The target is the 2Fe-2S ferredoxin of Buchnera aphidicola subsp. Acyrthosiphon pisum: MPKVLFLPHKILLPKSIECEAQTGETILTVALRNNIKLEHACEQSCACSTCHCIIKKGFFSLSGWSEKEDDILDKAWGLQSESRLSCQAVIGKSDIEVEIPLYNLNYTVEY

The starting design is a 70-residue minibinder: SMRRRVRALARRARTADGAEALFKEAVRRYGHGENRSLTLRIIRKIFYPRYQRVMAAAAGGVLHDDDDHQ

The predicted pose of the binder on its target:
């Protein structure tokens, strides 16, 4: 079974947590059922970047991304080479490490 | 020209770990500047198919070195 390591997050997750996942689940689904309150303002419709996450390990093991996801990510604050939308990234066969950006949260300064 | 250089890096990948390392190198070399988001998109699109071919070869397939058509 693939494992998802959510890295520590100052607001959402004071210590890392390793979650068991199944191939075919999205990263967002795994986070939510493990009580990690990842933002998902567009209800998983791929219309906003609030579920933005960064894949520190295993980026290419996830499902491929659409042009729609690329368009949303291009506008995301803090875009990195391994950025994905957690609601669109489907878990494959490899373990992954996931970072949740601070700037997706309501109390992030907006400028 | 940047696209050709990225393809040359991708062709060097012989394992999944190698593909990831070469992807990061391509990002280091070219993933900056005014058109960063477009460049990152191009790099990801070139490396993803190479990763898939490397994984298929590791599962008992043959690793093809031919370039993909754009």
């Amino acid at each position: 079974m693939p494992k998802v390591l959510f890295l520590p997050h100052k607001i959402l997750l004071p210590k890392s947590i390793e979650c068991e996942a199944q191939t075919g689940e999205t990263i967002l689904t795994v986070a939510l059922r493990n009580n990690i309150k990842l933002e998902h303002a567009c209800e998983q419709s791929c219309a906003c970047s609030t579920c933005h996450c960064i894949i520190k390990k295993g980026f290419f093991s996830l499902s491929g991304w659409s042009e729609k996801e690329d368009d949303i990510l291009d506008k995301a604050w803090g875009l990195q080479s391994e950025s994905r939308l957690s609601c669109q990234a489907v878990i494959g066969k490899s373990d992954i490490e996931v970072e949740i950006p601070l700037y997706n949260l309501n109390y992030t300064v907006e400028y | 020209s940047m696209r050709r250089r990225v393809r040359a890096l991708a062709r060097r990948a012989r394992t999944a770990d190698g593909a990831e390392a070469l992807f990061k190198e391509a990002v280091r070399r070219y993933g900056h500047g005014e058109n960063r988001s477009l460049t990152l998109r191009i790099i990801r699109k070139i490396f993803y198919p190479r990763y898939q071919r490397v994984m298929a070869a590791a599962a008992g397939g043959v690793l093809h070195d031919d370039d993909d058509h754009q």

The target site combines aromatic Phe59, Phe60 and Trp65, a loop from Leu79 to Glu82, and an acidic helix bearing Glu67, Asp70, Asp71 and Asp74. The binder meets it with its second and third helices. All structures and binding changes here are computed predictions, not observations. Each trial edits the running best, initially the starting design.

Problem: Binder Arg44 rests against target Phe59 and Trp65 and pairs with Asp70. What follows from changing arginine 44 to lysine?

Solution: Predicted binding is stronger, and the edit is kept. Lysine has the same partners, so the contacts leave the gain unexplained.

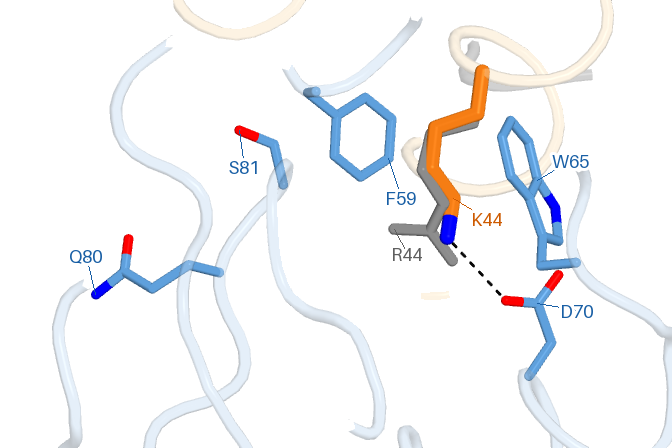
Arginine 44 (gray) to lysine (orange), with target Phe59, Trp65 and Asp70 in blue. Each close-up shows one of several predicted models, with close polar atoms joined by dashes; the text counts only contacts that most of the models share.

Problem: Binder Phe23 contacts target Phe59, Phe60, Ser81 and Glu82, while binder Arg36 hydrogen-bonds to target Leu79's backbone. What about phenylalanine 23 to leucine with arginine 36 to leucine?

Solution: The modelled interaction gets much weaker, and both are discarded. No reliable binding arrangement emerges, and either edit could be responsible.

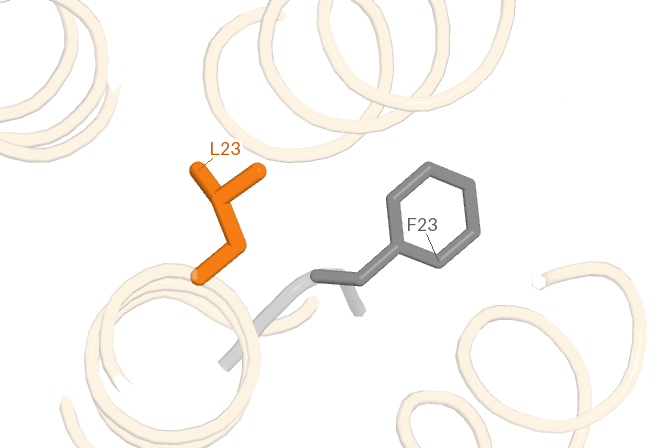
Phenylalanine 23 to leucine, with the old binder overlaid on the new pose.

Problem: Lysine 44 to arginine, beside target Phe59, Trp65 and Asp70, accompanies three edits at positions without steady contacts: glycine 18 to glutamate, valine 54 to isoleucine and aspartate 68 to asparagine. How do they fare?

Solution: The design underperforms in silico and is dropped. Arginine keeps those partners, but binder Glu20 and Lys24 lose hydrogen bonds to the target backbone. The first trial suggests that restoring arginine contributes.

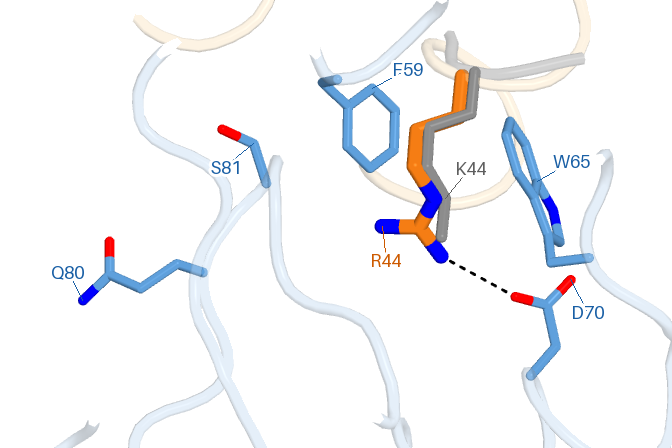
Lysine 44 to arginine, near target Phe59, Trp65 and Asp70.

Problem: Binder Arg14 occupies a loop without lasting target contact. Does arginine 14 to lysine matter?

Solution: Predicted binding is essentially unchanged, so the running best stays. Lysine finds no partner either, and salt bridges to target Glu67 disappear elsewhere, suggesting they are dispensable.

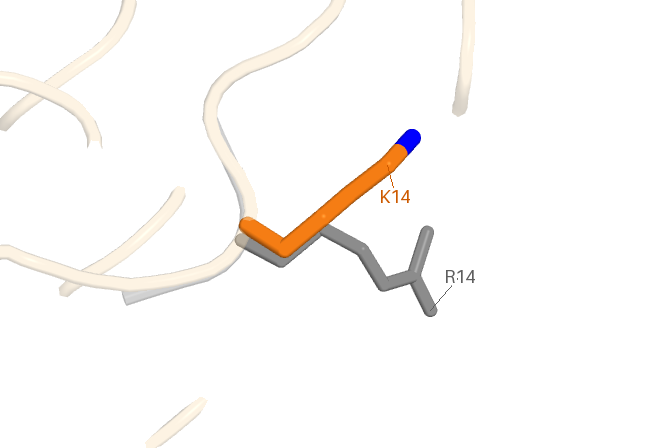
Arginine 14 to lysine.

Problem: Binder Lys44 meets target Phe59, Trp65 and Asp70, and binder Lys45 pairs with target Glu67. What do lysine 44 to tyrosine and lysine 45 to tryptophan do?

Solution: The predicted effect is strongly negative, and neither is kept. The binder's placement becomes uncertain, plausibly because bulky rings replace positive charges facing an acidic surface.

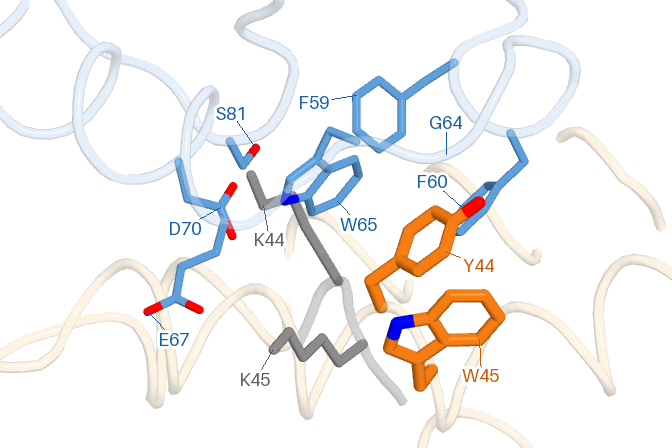
Lysine 44 to tyrosine and lysine 45 to tryptophan, near target Trp65, Glu67 and Asp70.

Problem: Phenylalanine 23 to leucine, lysine 44 to asparagine and tyrosine 51 to phenylalanine all replace residues touching the target's aromatic patch. Serine 37 to tyrosine replaces one grazing target Asp74 and Leu79. What is their joint effect?

Solution: Predicted binding is far weaker, and the set is rejected. No dependable complex is found. Lost packing or the lost charge beside target Asp70 may contribute.

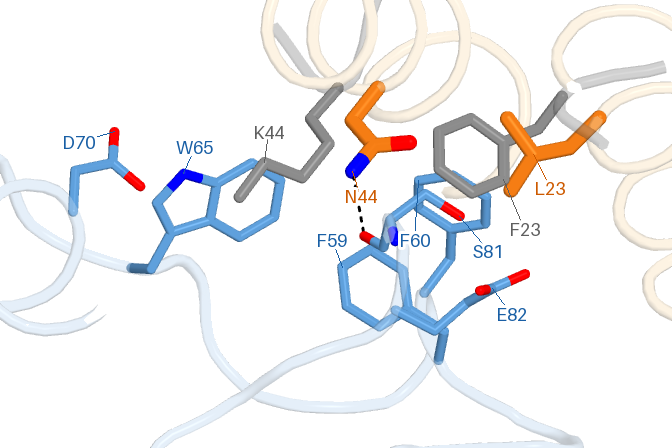
Lysine 44 to asparagine and phenylalanine 23 to leucine, near target Phe59, Phe60 and Asp70.

Problem: Binder Glu20 and Lys24 hydrogen-bond to the target backbone at Gly58 and Lys56, while binder Tyr48 and Tyr51 both touch target Phe60. What comes of glutamate 20 to methionine, lysine 24 to tryptophan, tyrosine 48 to phenylalanine and tyrosine 51 to threonine?

Solution: This combination underperforms badly in silico and is set aside. Its docking is unresolved, perhaps because hydrogen bonds and an aromatic ring are removed together.

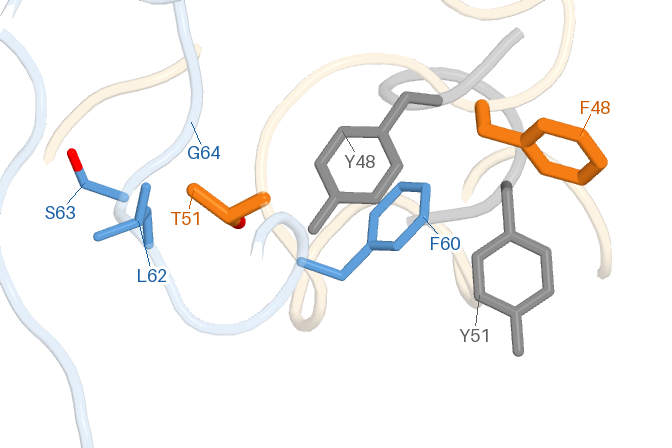
Tyrosine 48 to phenylalanine and tyrosine 51 to threonine near target Phe60 and Gly64, with the old binder overlaid on the new pose.

Problem: Binder Leu40 touches target Ser81, and binder Lys24 bonds to target Lys56's backbone. What happens with leucine 40 to tryptophan and lysine 24 to arginine, plus threonine 15 to serine and histidine 64 to aspartate at noncontacting loop positions?

Solution: The modelled interaction gets much stronger, and all four carry forward. Binder Trp40 spreads across target Leu79, Gln80 and Ser81, and binder Arg24 adds a salt bridge to target Glu82. Broader coverage of the loop probably helps, though this trial isolates no edit.

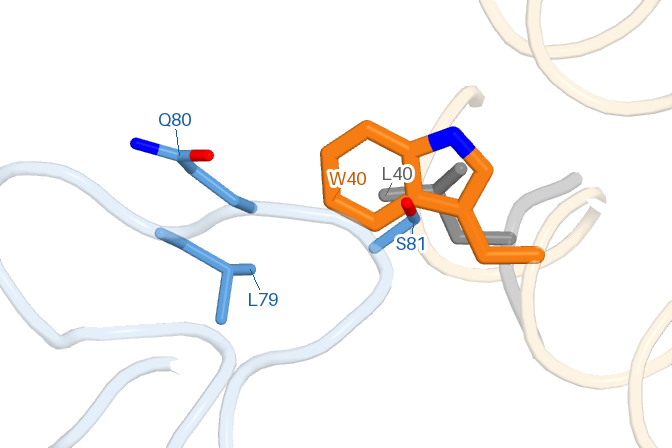
Leucine 40 to tryptophan, with target Leu79, Gln80 and Ser81.

Problem: Tryptophan 40 to phenylalanine and arginine 24 to lysine alter those same loop contacts. How do they perform alongside aspartate 17 to glutamate, which replaces a residue brushing target Lys57, and alanine 58 to leucine, off the interface?

Solution: The predicted effect is negative, so the running best stands. Phenylalanine still reaches the same loop residues, but lysine only skims target Lys56 and Glu82. The smaller ring or looser polar contacts could explain it.

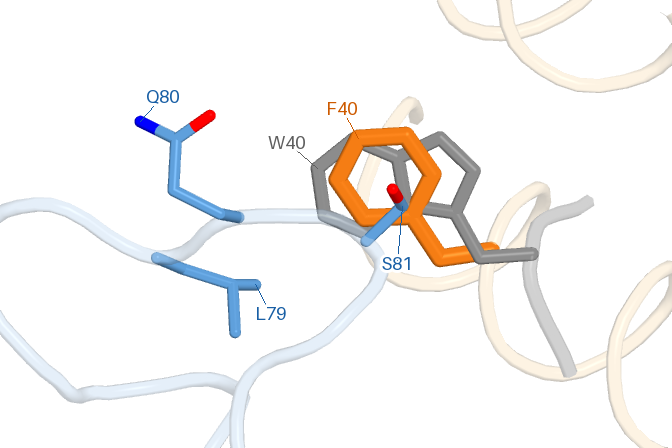
Tryptophan 40 to phenylalanine, with target Leu79, Gln80 and Ser81.

Problem: Binder Leu38, in the third helix, has no regular target partner. What does leucine 38 to arginine bring?

Solution: The predicted effect is roughly neutral, and the edit is not adopted. Arginine also lacks a partner, so its charge apparently adds little.

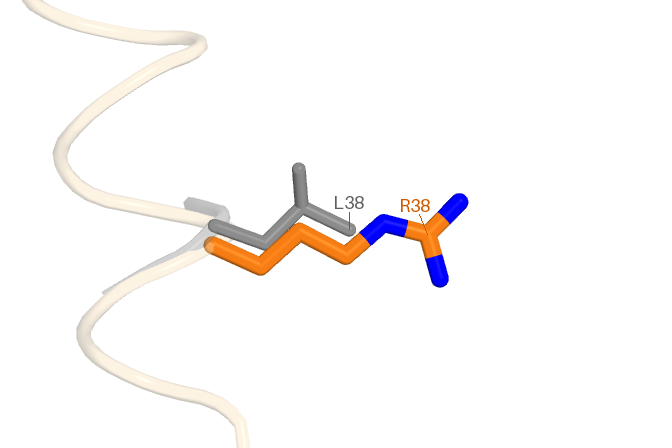
Leucine 38 to arginine.

Problem: Binder Phe23 lies against target Phe60, Ser81 and Glu82, and binder Trp40 covers target Leu79 to Ser81. What about phenylalanine 23 to serine with tryptophan 40 to threonine?

Solution: Predicted binding is much weaker, and both are dropped. The binder has no convincing placement, probably because small polar side chains cannot fill the space the rings leave.

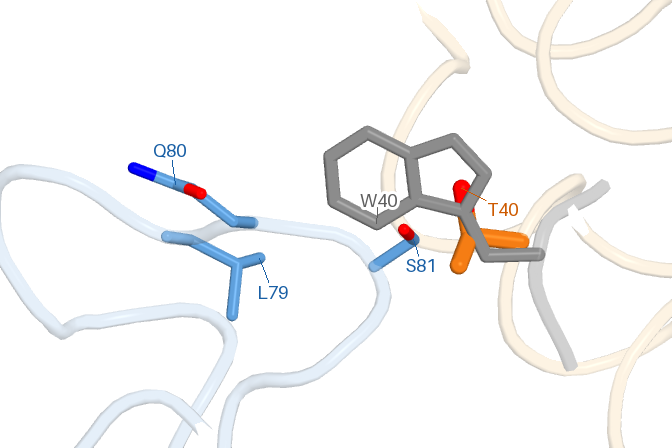
Tryptophan 40 to threonine, with target Leu79, Gln80 and Ser81.

Problem: Binder Arg24 engages target Lys56 and Glu82, and binder Tyr48 leans on target Phe60. What results from arginine 24 to asparagine and tyrosine 48 to phenylalanine?

Solution: The modelled interaction stays about level, and the running best is retained. Asparagine hardly reaches target Glu82, while phenylalanine contacts target Phe59, Phe60 and Trp65. Added packing may offset lost polar contacts, or neither may matter much.

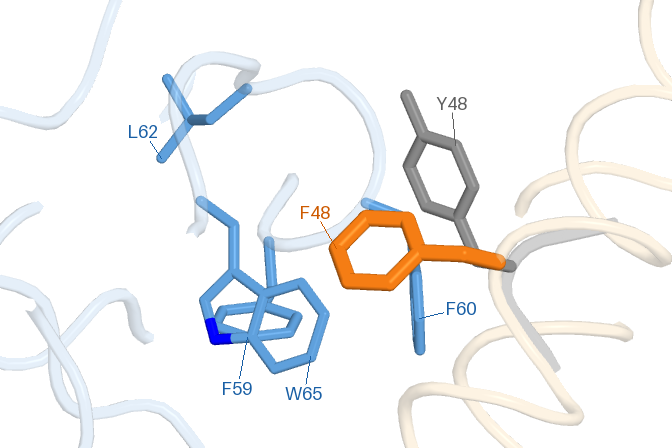
Tyrosine 48 to phenylalanine, with target Phe59, Phe60 and Trp65.

Problem: Binder Asn35, in a loop, and Pro49, in the third helix, make no steady target contact. What do asparagine 35 to aspartate and proline 49 to glutamate change?

Solution: The pair outperforms the running best in silico and is kept. Neither new residue engages the target, but binder Lys44 regains a salt bridge to target Asp70, and binder Tyr48 again touches target Trp65, while some other contacts lapse. Removing proline may steady the helix, though neither edit is tested alone.

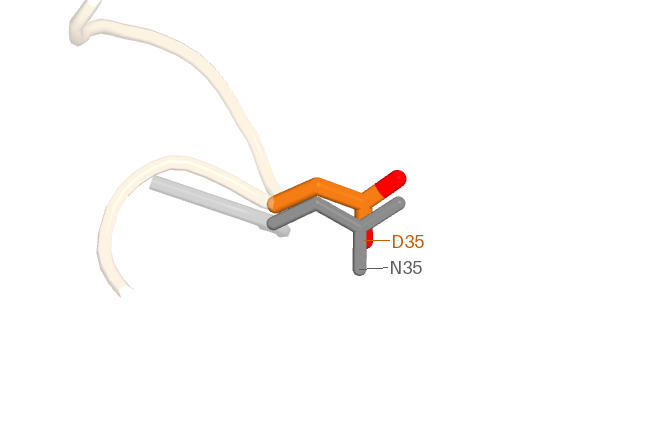
Asparagine 35 to aspartate.

Problem: Tryptophan 40 to leucine, on the target's Leu79 loop, joins lysine 44 to arginine, at target Phe59, Trp65 and Asp70. How do they fare with arginine 5 to methionine and leucine 38 to lysine, both outside the interface?

Solution: The predicted effect is sharply negative, and none is retained. Leucine reaches only target Ser81, while binder Arg44 keeps lysine's partners. Reduced loop coverage likely compounds the earlier cost of arginine.

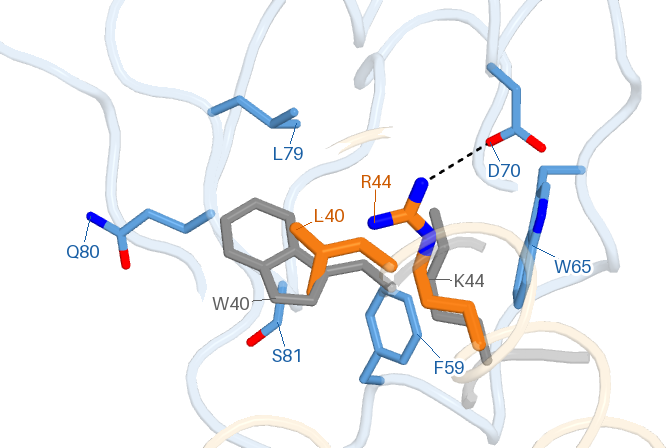
Lysine 44 to arginine and tryptophan 40 to leucine, near target Trp65, Asp70 and Ser81.

Problem: Binder Trp40 spans target Leu79, Gln80 and Ser81. What does tryptophan 40 to tyrosine do alone?

Solution: Predicted binding is slightly weaker, so tryptophan stays. Tyrosine touches the same residues, suggesting that a single ring supplies most of the useful surface.

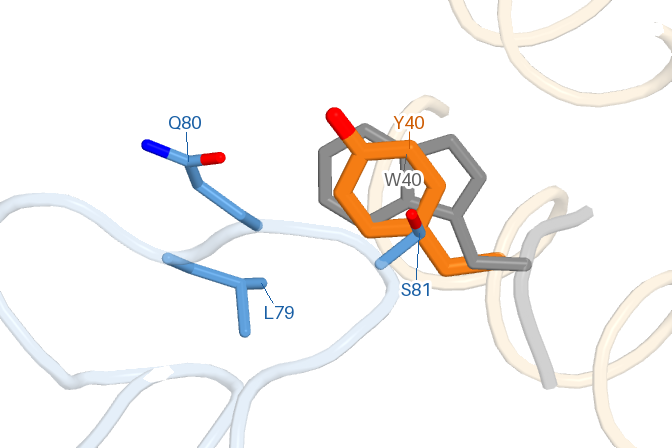
Tryptophan 40 to tyrosine, with target Leu79, Gln80 and Ser81.

Problem: Binder Arg41 bonds to target Asp70's backbone and pairs with Asp71 and Asp74. What follows from arginine 41 to lysine, with tryptophan 40 to phenylalanine on the target loop, and glycine 33 to arginine and leucine 63 to aspartate at noncontacting positions?

Solution: The modelled interaction gets far weaker, and the edits are discarded. Lysine keeps the salt bridges but loses the backbone hydrogen bond, and phenylalanine meets the loop with a smaller ring. Both may contribute, although the other edits cannot be excluded.

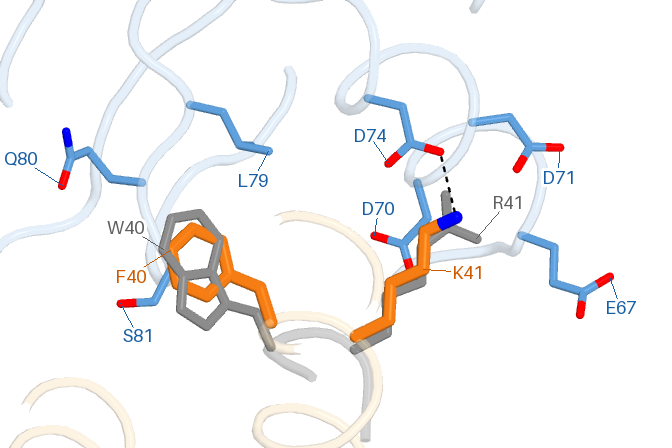
Arginine 41 to lysine and tryptophan 40 to phenylalanine, near target Asp70, Asp71, Asp74 and Leu79.

The overall best design comes from the thirteenth trial, with predicted binding far stronger than at the start: SMRRRVRALARRARSADGAEALFREAVRRYGHGEDRSLTWRIIKKIFYERYQRVMAAAAGGVLDDDDDHQ

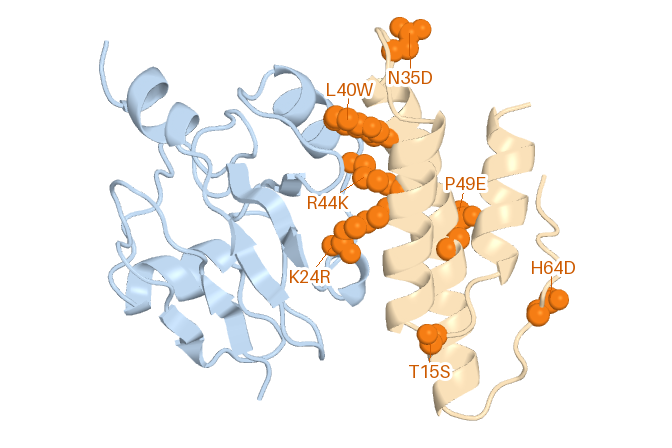
The final complex, with the target pale blue, the binder pale orange and side chains that differ from the start as orange spheres.

Against this target, the predictions favor aromatic packing beside well-placed positive charges. Binder position 40 does best with a broad ring over target Leu79 to Ser81, with tryptophan slightly ahead of tyrosine. Lysine is preferred to arginine at binder position 44, between target Phe59, Trp65 and Asp70. Arginine appears to suit position 41, facing the target's acidic helix, though that evidence comes from combined edits.

Binder Phe23, Phe47, Tyr48 and Tyr51 surround target Phe60, and phenylalanine seems tolerated at 48. Binder Glu20 and Arg24 add hydrogen bonds to the target backbone, though Arg24 appears replaceable. The predictions also favor binder Asp35 and Glu49 together, possibly for a steadier helix. They argue against combinations that remove the ring at 23 or 40 or the positive charge at 44.